The surface this binder covers is a mostly greasy loop lying beside the last strand of the target and its tail, with a glutamate in each. The target is a CSD domain-containing protein from Oscillospiraceae; cold-shock domains are small β-barrels known for binding nucleic acids. The binder is an antibody Fv. Every structure here, and every gain, loss or tie, is a computer's estimate, not a measurement.

Target: MKGTIKFFNTKRGYGFITGEDGNDYFLHISAIESFAGVYPVGGQKVEYGEIYDAPKGKEARHVILVEQ
Starting binder: VH: QVQLVESGGGVVQPGRSLRLSCAASGFTFSDYHMHWVRQTTGKGLEWVAIIMLRGTLKYYADSVKGRLTISRDNSKNTLYLQMNSLRVEDTALYYCARYDNVTRRGSVGIDIWGQGTMVTVSS VL: DIQMTQSPSTLSASVGDRVTITCRASQSVYSFLAWYQQKPGKAPNLLIYKAYRLQSGVPSRFSGSGSGTEFTLTISSLQPDDFATYYCQQYMNGFTFGQGTRVEIK

Residues are numbered sequentially along each chain, with H: for the binder's heavy chain and L: for its light chain. In the starting model, CDR-H2 ran along the target's Glu67, making a row of backbone hydrogen bonds. The light chain set aromatic rings on the target's Ile29, Ile32, Ala36 and Gly37.

The first mutant was H:Y59W/H:N101L/H:T103R/L:Y30I. H:Tyr59 packed on the target's Val38 and L:Tyr30 on its Ile29; H:Asn101 only grazed Ile64, and H:Thr103 had no lasting contact. Predicted binding was weaker, so the template stayed as it was. H:Trp59 kept Val38 and added a hydrogen bond to the backbone of Tyr39, while H:Leu101 met Ser34 and H:Arg103 met Ile64. But L:Ile30 made only slight contact with Ser30, and as the pose shifted L:Phe32 came off Ile29 and Ile32. Losing an aromatic ring at L:30 may have contributed.

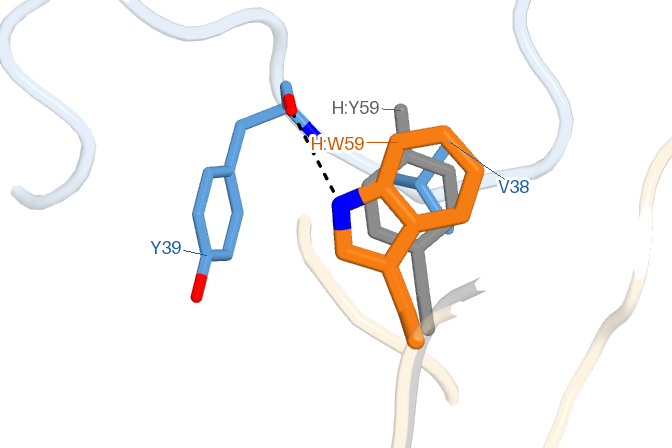
H:Y59W near the target's Val38 and Tyr39, with the old side chain in gray, the new one in orange and the target's residues in blue. The close-ups each come from a single predicted structure, whose polar contacts are dashed; some don't hold up in repeat predictions, and the text doesn't count them.

L:Y30W came next, alone, in CDR-L1, where L:Tyr30 packed on the target's Ile29. This mutant was predicted to stabilize the complex and became the template. L:Trp30 held on to Ile29 and also covered Arg12 and Gly13, probably because its ring system is larger.

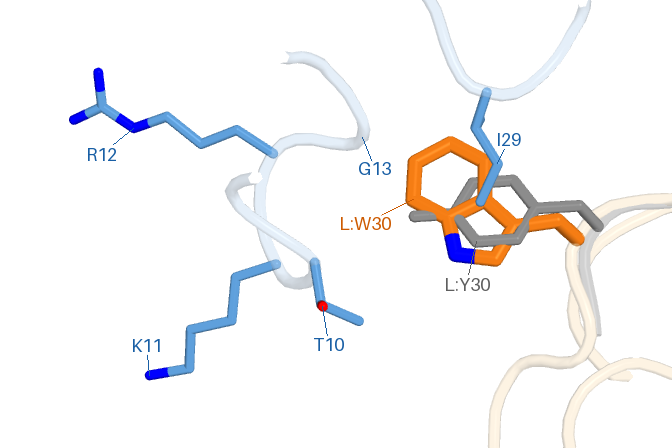
L:Y30W beside the target's Thr10, Lys11, Arg12, Gly13 and Ile29.

H:L53F/L:F95S paired a CDR-H2 mutation with one in CDR-L3. H:Leu53 gave Glu67 a backbone hydrogen bond, and L:Phe95 packed on Ala36 and Gly37. The mutant was expected to be a far weaker binder, and the template was kept. H:Phe53 kept its bond and packed on Glu67 as well, but L:Ser95 had no steady contact and the pose shifted. A small polar side chain probably cannot replace a ring on this greasy patch, though the pair was not separated.

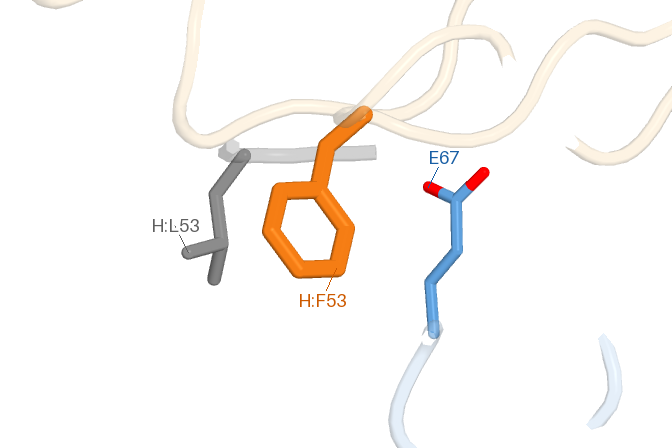
H:L53F next to the target's Glu67.

H:T56N/L:W30Y/L:F32Y/L:M92L followed. H:Thr56 hydrogen-bonded Glu67 through both backbone and side chain, L:Trp30 covered Arg12, Gly13 and Ile29, L:Phe32 packed on Ile29 and Ile32, and L:Met92 on Ile29 and Tyr39. The mutant ranked far worse and was dropped. The model could not place it reliably, so there are no new contacts to explain the fall.

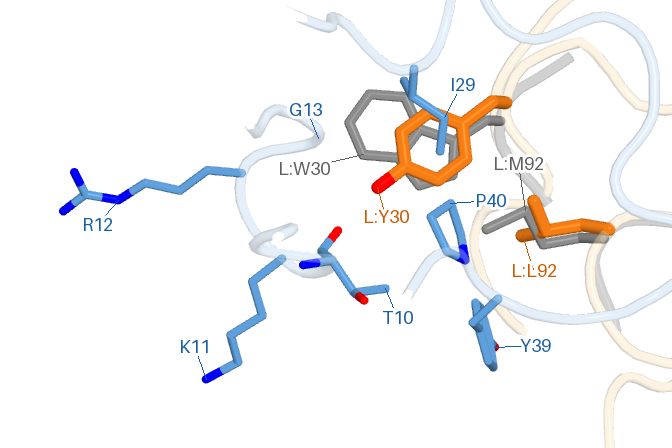
L:W30Y and L:M92L, laid onto the earlier pose, near the target's Thr10, Lys11, Arg12, Gly13, Ile29, Tyr39 and Pro40.

In H:M52R/H:L57K/H:Y99I/L:F32Y, H:Met52 had packed on Ala36, Leu65, Val66 and Glu67, and H:Leu57 had packed on Glu67 while bonding to it through its backbone. H:Tyr99 brushed Ser34, and L:Phe32 sat on Ile29 and Ile32. This mutant was predicted to destabilize the complex severely, leaving the template unchanged. Again no trustworthy pose emerged. Placing a charged arginine among greasy residues is one plausible cost.

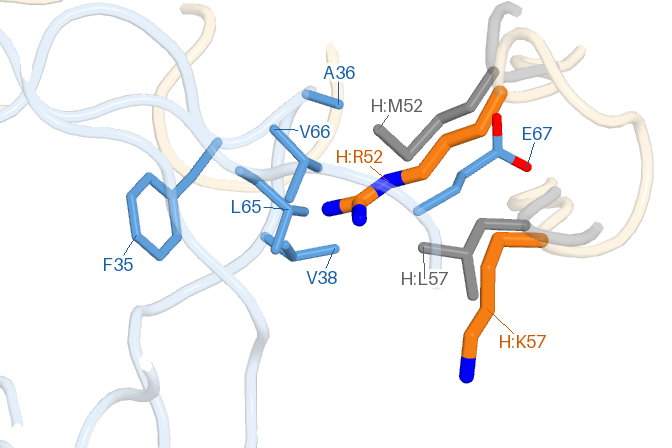
H:M52R and H:L57K, laid onto the earlier pose, near the target's Phe35, Ala36, Val38, Leu65, Val66 and Glu67.

H:R54Q/H:G55F/H:Y59F/H:V108T changed three CDR-H2 residues and one in CDR-H3. H:Arg54 packed on Glu67, bonded to it through its backbone, and reached the backbone of Gln68 with its side chain. H:Gly55 gave Glu67 another backbone bond, H:Tyr59 packed on Val38, and H:Val108 on Ser34. Predicted binding was far weaker, and the template stood. The pose was unreliable, but giving up arginine's positive charge beside Glu67 may have hurt.

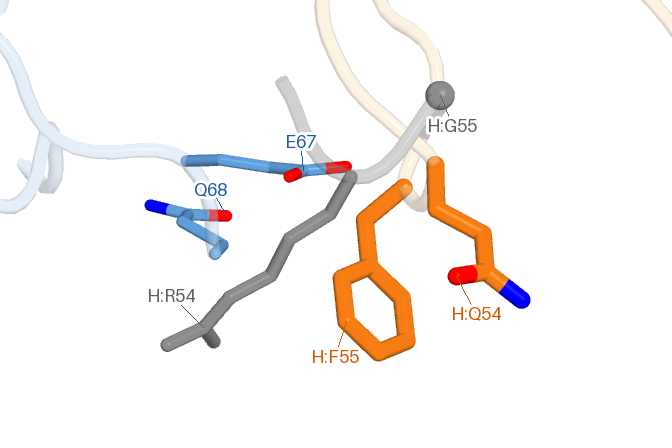
H:R54Q and H:G55F by the target's Glu67 and Gln68.

H:L53V/H:L57D returned to two of the residues bonded to Glu67 through their backbones; H:Leu57 also packed there. The mutant was expected to be a stronger binder, and it became the template. Both backbone bonds survived. H:Asp57 put a negative charge close to Glu67, normally unfavorable, but its side chain also hydrogen-bonded the backbone of Gln68, which may have compensated. H:Tyr99 gained a hydrogen bond to Ser34. The two mutations were not tested apart.

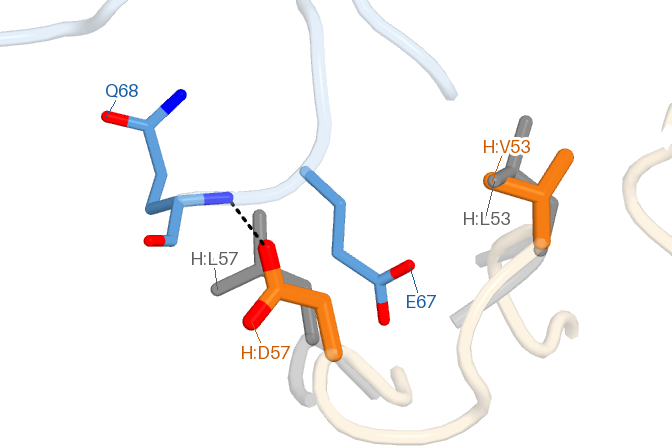
H:L57D and H:L53V at the target's Glu67 and Gln68.

L:Y91L was a single mutation in CDR-L3, where L:Tyr91 lightly touched Glu33 and Gly37. It ranked worse, so the template held. L:Leu91 made only glancing contact with Phe35. Around it, H:Tyr99 exchanged its bond to Ser34 for one to the backbone of Phe35, and H:Val108 left Glu33. With contacts both gained and lost, the model offers no clear cause.

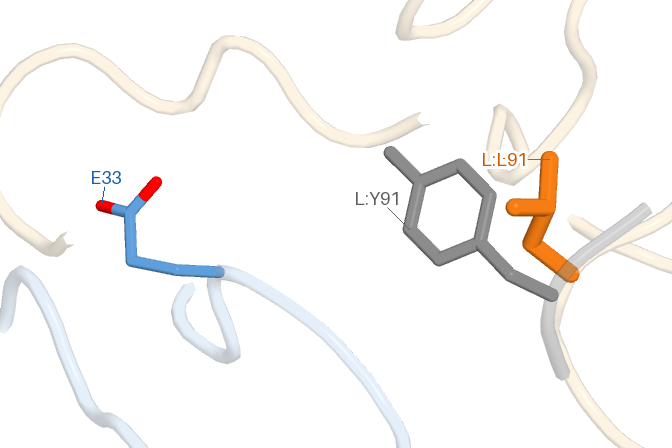
L:Y91L near the target's Glu33.

H:G55Y/H:N101D/H:T103D/L:Y91W replaced H:Gly55, with its backbone bond to Glu67, and three residues with little contact: H:Asn101 near Ser34 and Ile64, H:Thr103 with nothing steady, and L:Tyr91 near Glu33 and Gly37. The mutant was expected to hurt binding badly and was not carried forward. Its pose could not be trusted, so the contacts cannot say which mutation mattered.

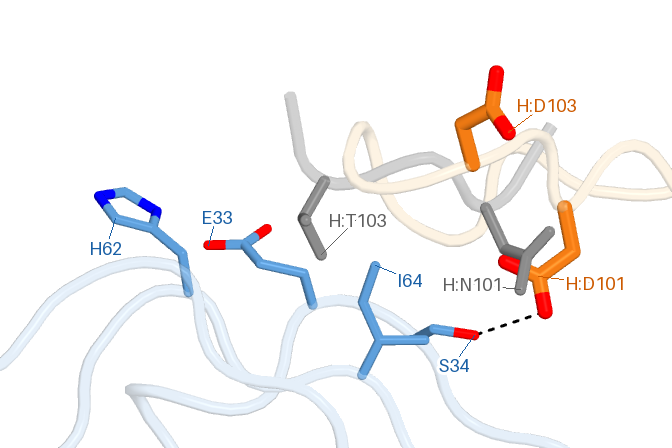
H:N101D and H:T103D around the target's Glu33, Ser34, His62 and Ile64.

L:F95L tested, by itself, the ring packed on Ala36 and Gly37. The mutant was predicted to destabilize the complex, and the template remained. L:Leu95 only skimmed the same two residues. H:Arg105 picked up Glu33 and His62, but L:Trp30 lost Arg12. Leucine is greasy too, so the missing aromatic surface is the likelier problem.

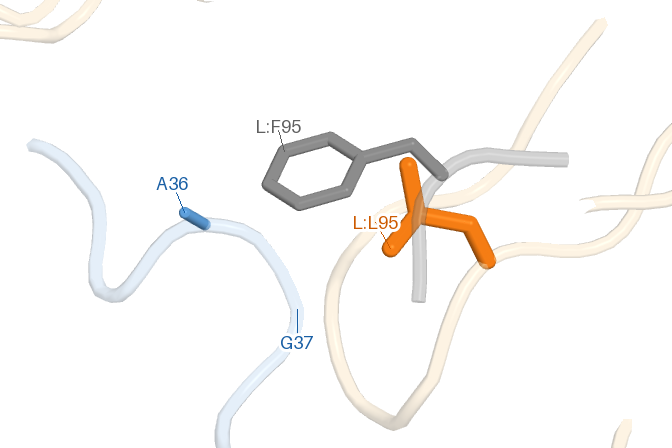
L:F95L over the target's Ala36 and Gly37.

H:D57K/H:V108F reversed the charge at H:57, where aspartate bonded to Glu67 and Gln68, and enlarged H:Val108, which packed on Glu33 and Ser34. Predicted binding was much weaker, and the template was retained. H:Phe108 added Ile64, but H:Lys57 merely brushed Glu67, and H:Gly55 and H:Thr56 lost their backbone bonds to it. Lysine's charge should suit Glu67, so those lost bonds are a better explanation than charge.

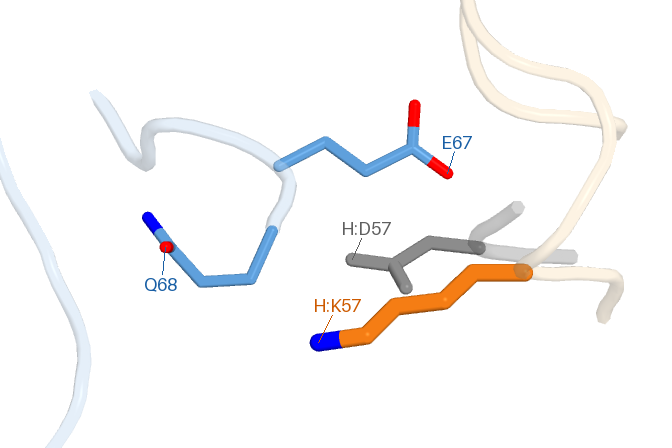
H:D57K beside the target's Glu67 and Gln68.

H:M52W/H:D57K/H:V102N/L:M92F brought four mutations together. H:Met52 packed on Leu65, Val66 and Glu67; H:Asp57 bonded to Glu67 and Gln68; H:Val102 touched nothing steadily; L:Met92 packed on Ile29 and Tyr39. This mutant ranked better and became the template. H:Trp52 covered Ala36 as well and hydrogen-bonded its backbone. H:Lys57 kept the backbone bond to Glu67 and reached Gln44, H:Asn102 packed on Ile64, and L:Phe92 moved to Thr10 and Phe35. The salt bridge from L:Arg53 to Glu33 was lost. Broader aromatic contact probably helped, but no single mutation can take the credit.

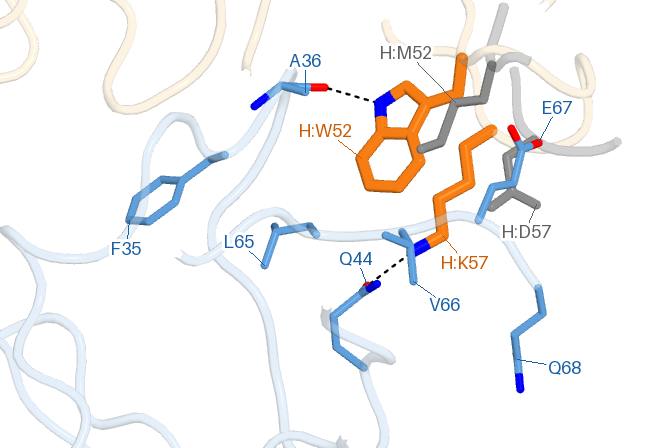
H:M52W and H:D57K among the target's Phe35, Ala36, Gln44, Leu65, Val66, Glu67 and Gln68.

H:H33S/H:Y59R/H:Y99E/H:N102H altered H:His33, which grazed Ala36; H:Tyr59, packed on Gly37 and Val38; H:Tyr99, packed on Ser34 and Ala36 with a bond to Ser34; and H:Asn102, on Ile64. The mutant was expected to be a far weaker binder, so the template stayed. H:Arg59 bonded to the backbone of Gly37, but H:Glu99 barely met Ala36, H:Ser33 and H:His102 held nothing steadily, and H:Trp52 lost its bond to Ala36. Swapping two aromatic residues for charged ones probably suited this greasy loop poorly.

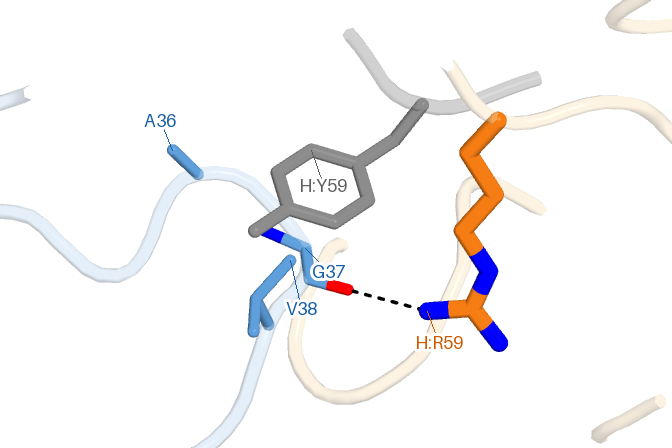
H:Y59R near the target's Ala36, Gly37 and Val38.

H:N101P stood alone in CDR-H3, where H:Asn101 made light contact with Glu33, Ser34, Ile64 and Leu65. It was predicted to destabilize the complex strongly, and the template was kept. H:Pro101 touched only Ile64, and faintly. L:Arg53 regained Glu33, but L:Gly94 lost its backbone bond to Gly37. Proline's rigidity may have disturbed the loop's shape.

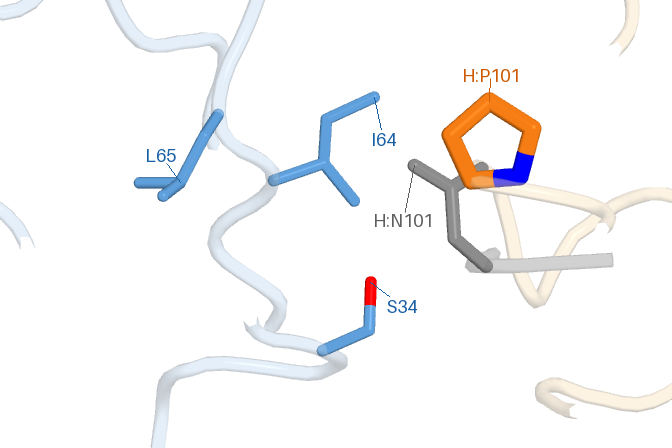
H:N101P near the target's Ser34, Ile64 and Leu65.

H:G55L/H:Y59R/L:F32M/L:G94D touched both chains. H:Gly55 bonded to Glu67 and L:Gly94 to Gly37, each through its backbone; H:Tyr59 packed on Gly37 and Val38, and L:Phe32 on Ile29 and Phe35. Predicted binding was far weaker, and the template was unchanged. The binder settled in a different pose: H:Leu55 packed on Glu47 and Ile64, H:Arg59 grazed Glu67, L:Met32 kept only Phe35, and L:Asp94 held nothing. With everything moved, no one mutation can be blamed.

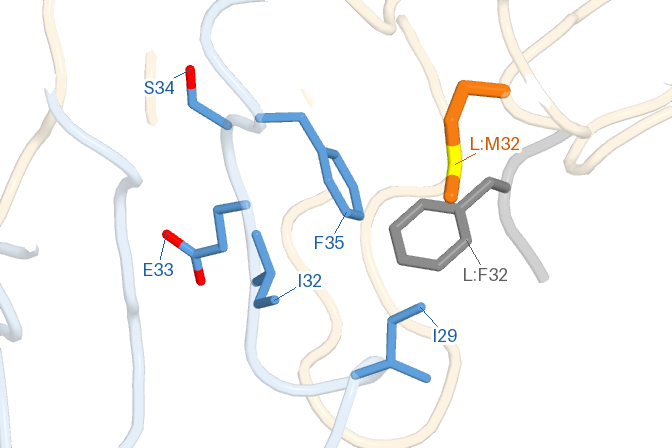
L:F32M near the target's Ile29, Ile32, Glu33, Ser34 and Phe35.

The best design overall was therefore the H:M52W/H:D57K/H:V102N/L:M92F mutant, which also carried L:Y30W and H:L53V. It was predicted to be a much stronger binder than the starting design.

Final binder: VH: QVQLVESGGGVVQPGRSLRLSCAASGFTFSDYHMHWVRQTTGKGLEWVAIIWVRGTKKYYADSVKGRLTISRDNSKNTLYLQMNSLRVEDTALYYCARYDNNTRRGSVGIDIWGQGTMVTVSS VL: DIQMTQSPSTLSASVGDRVTITCRASQSVWSFLAWYQQKPGKAPNLLIYKAYRLQSGVPSRFSGSGSGTEFTLTISSLQPDDFATYYCQQYFNGFTFGQGTRVEIK

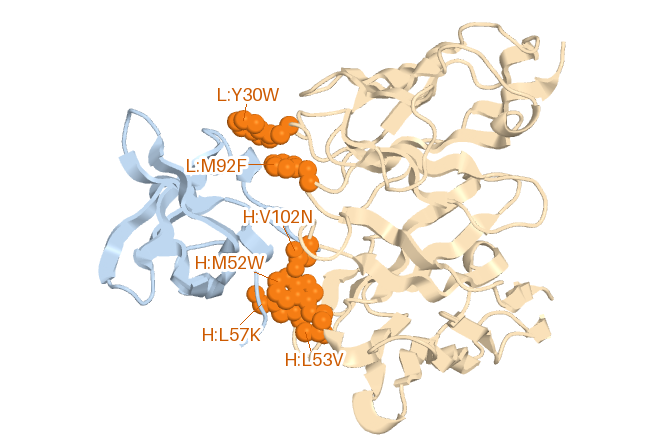
The whole final complex, with the target in pale blue, the binder in pale orange and the side chains that differ from the start as orange spheres.

What the predictions favor for this target is broad aromatic packing on the greasy loop, next to an unbroken line of CDR-H2 backbone bonds to Glu67. The clearest evidence comes from single mutations: tryptophan beat tyrosine at L:30, phenylalanine beat leucine at L:95, tyrosine beat leucine at L:91, and proline was strongly disfavored at H:101. Tryptophan at H:52 and phenylalanine at L:92 also look promising, but they arrived together.

H:57 depends on its surroundings: aspartate and lysine each appeared in a favored mutant, and lysine also in unfavorable ones. H:53 tolerated valine, its backbone bond intact. Every mutant that replaced H:Gly55, H:Tyr59 or L:Phe32 ranked worse, always with other changes present, so keeping glycine, tyrosine and phenylalanine there is the cautious choice. The same caution covers H:Arg54, whose positive charge sits beside Glu67, and L:Gly94, which bonds to Gly37. The things to avoid are small or charged replacements for the rings over Ala36 and Gly37, and changes that disturb the backbone of CDR-H2 or CDR-H3.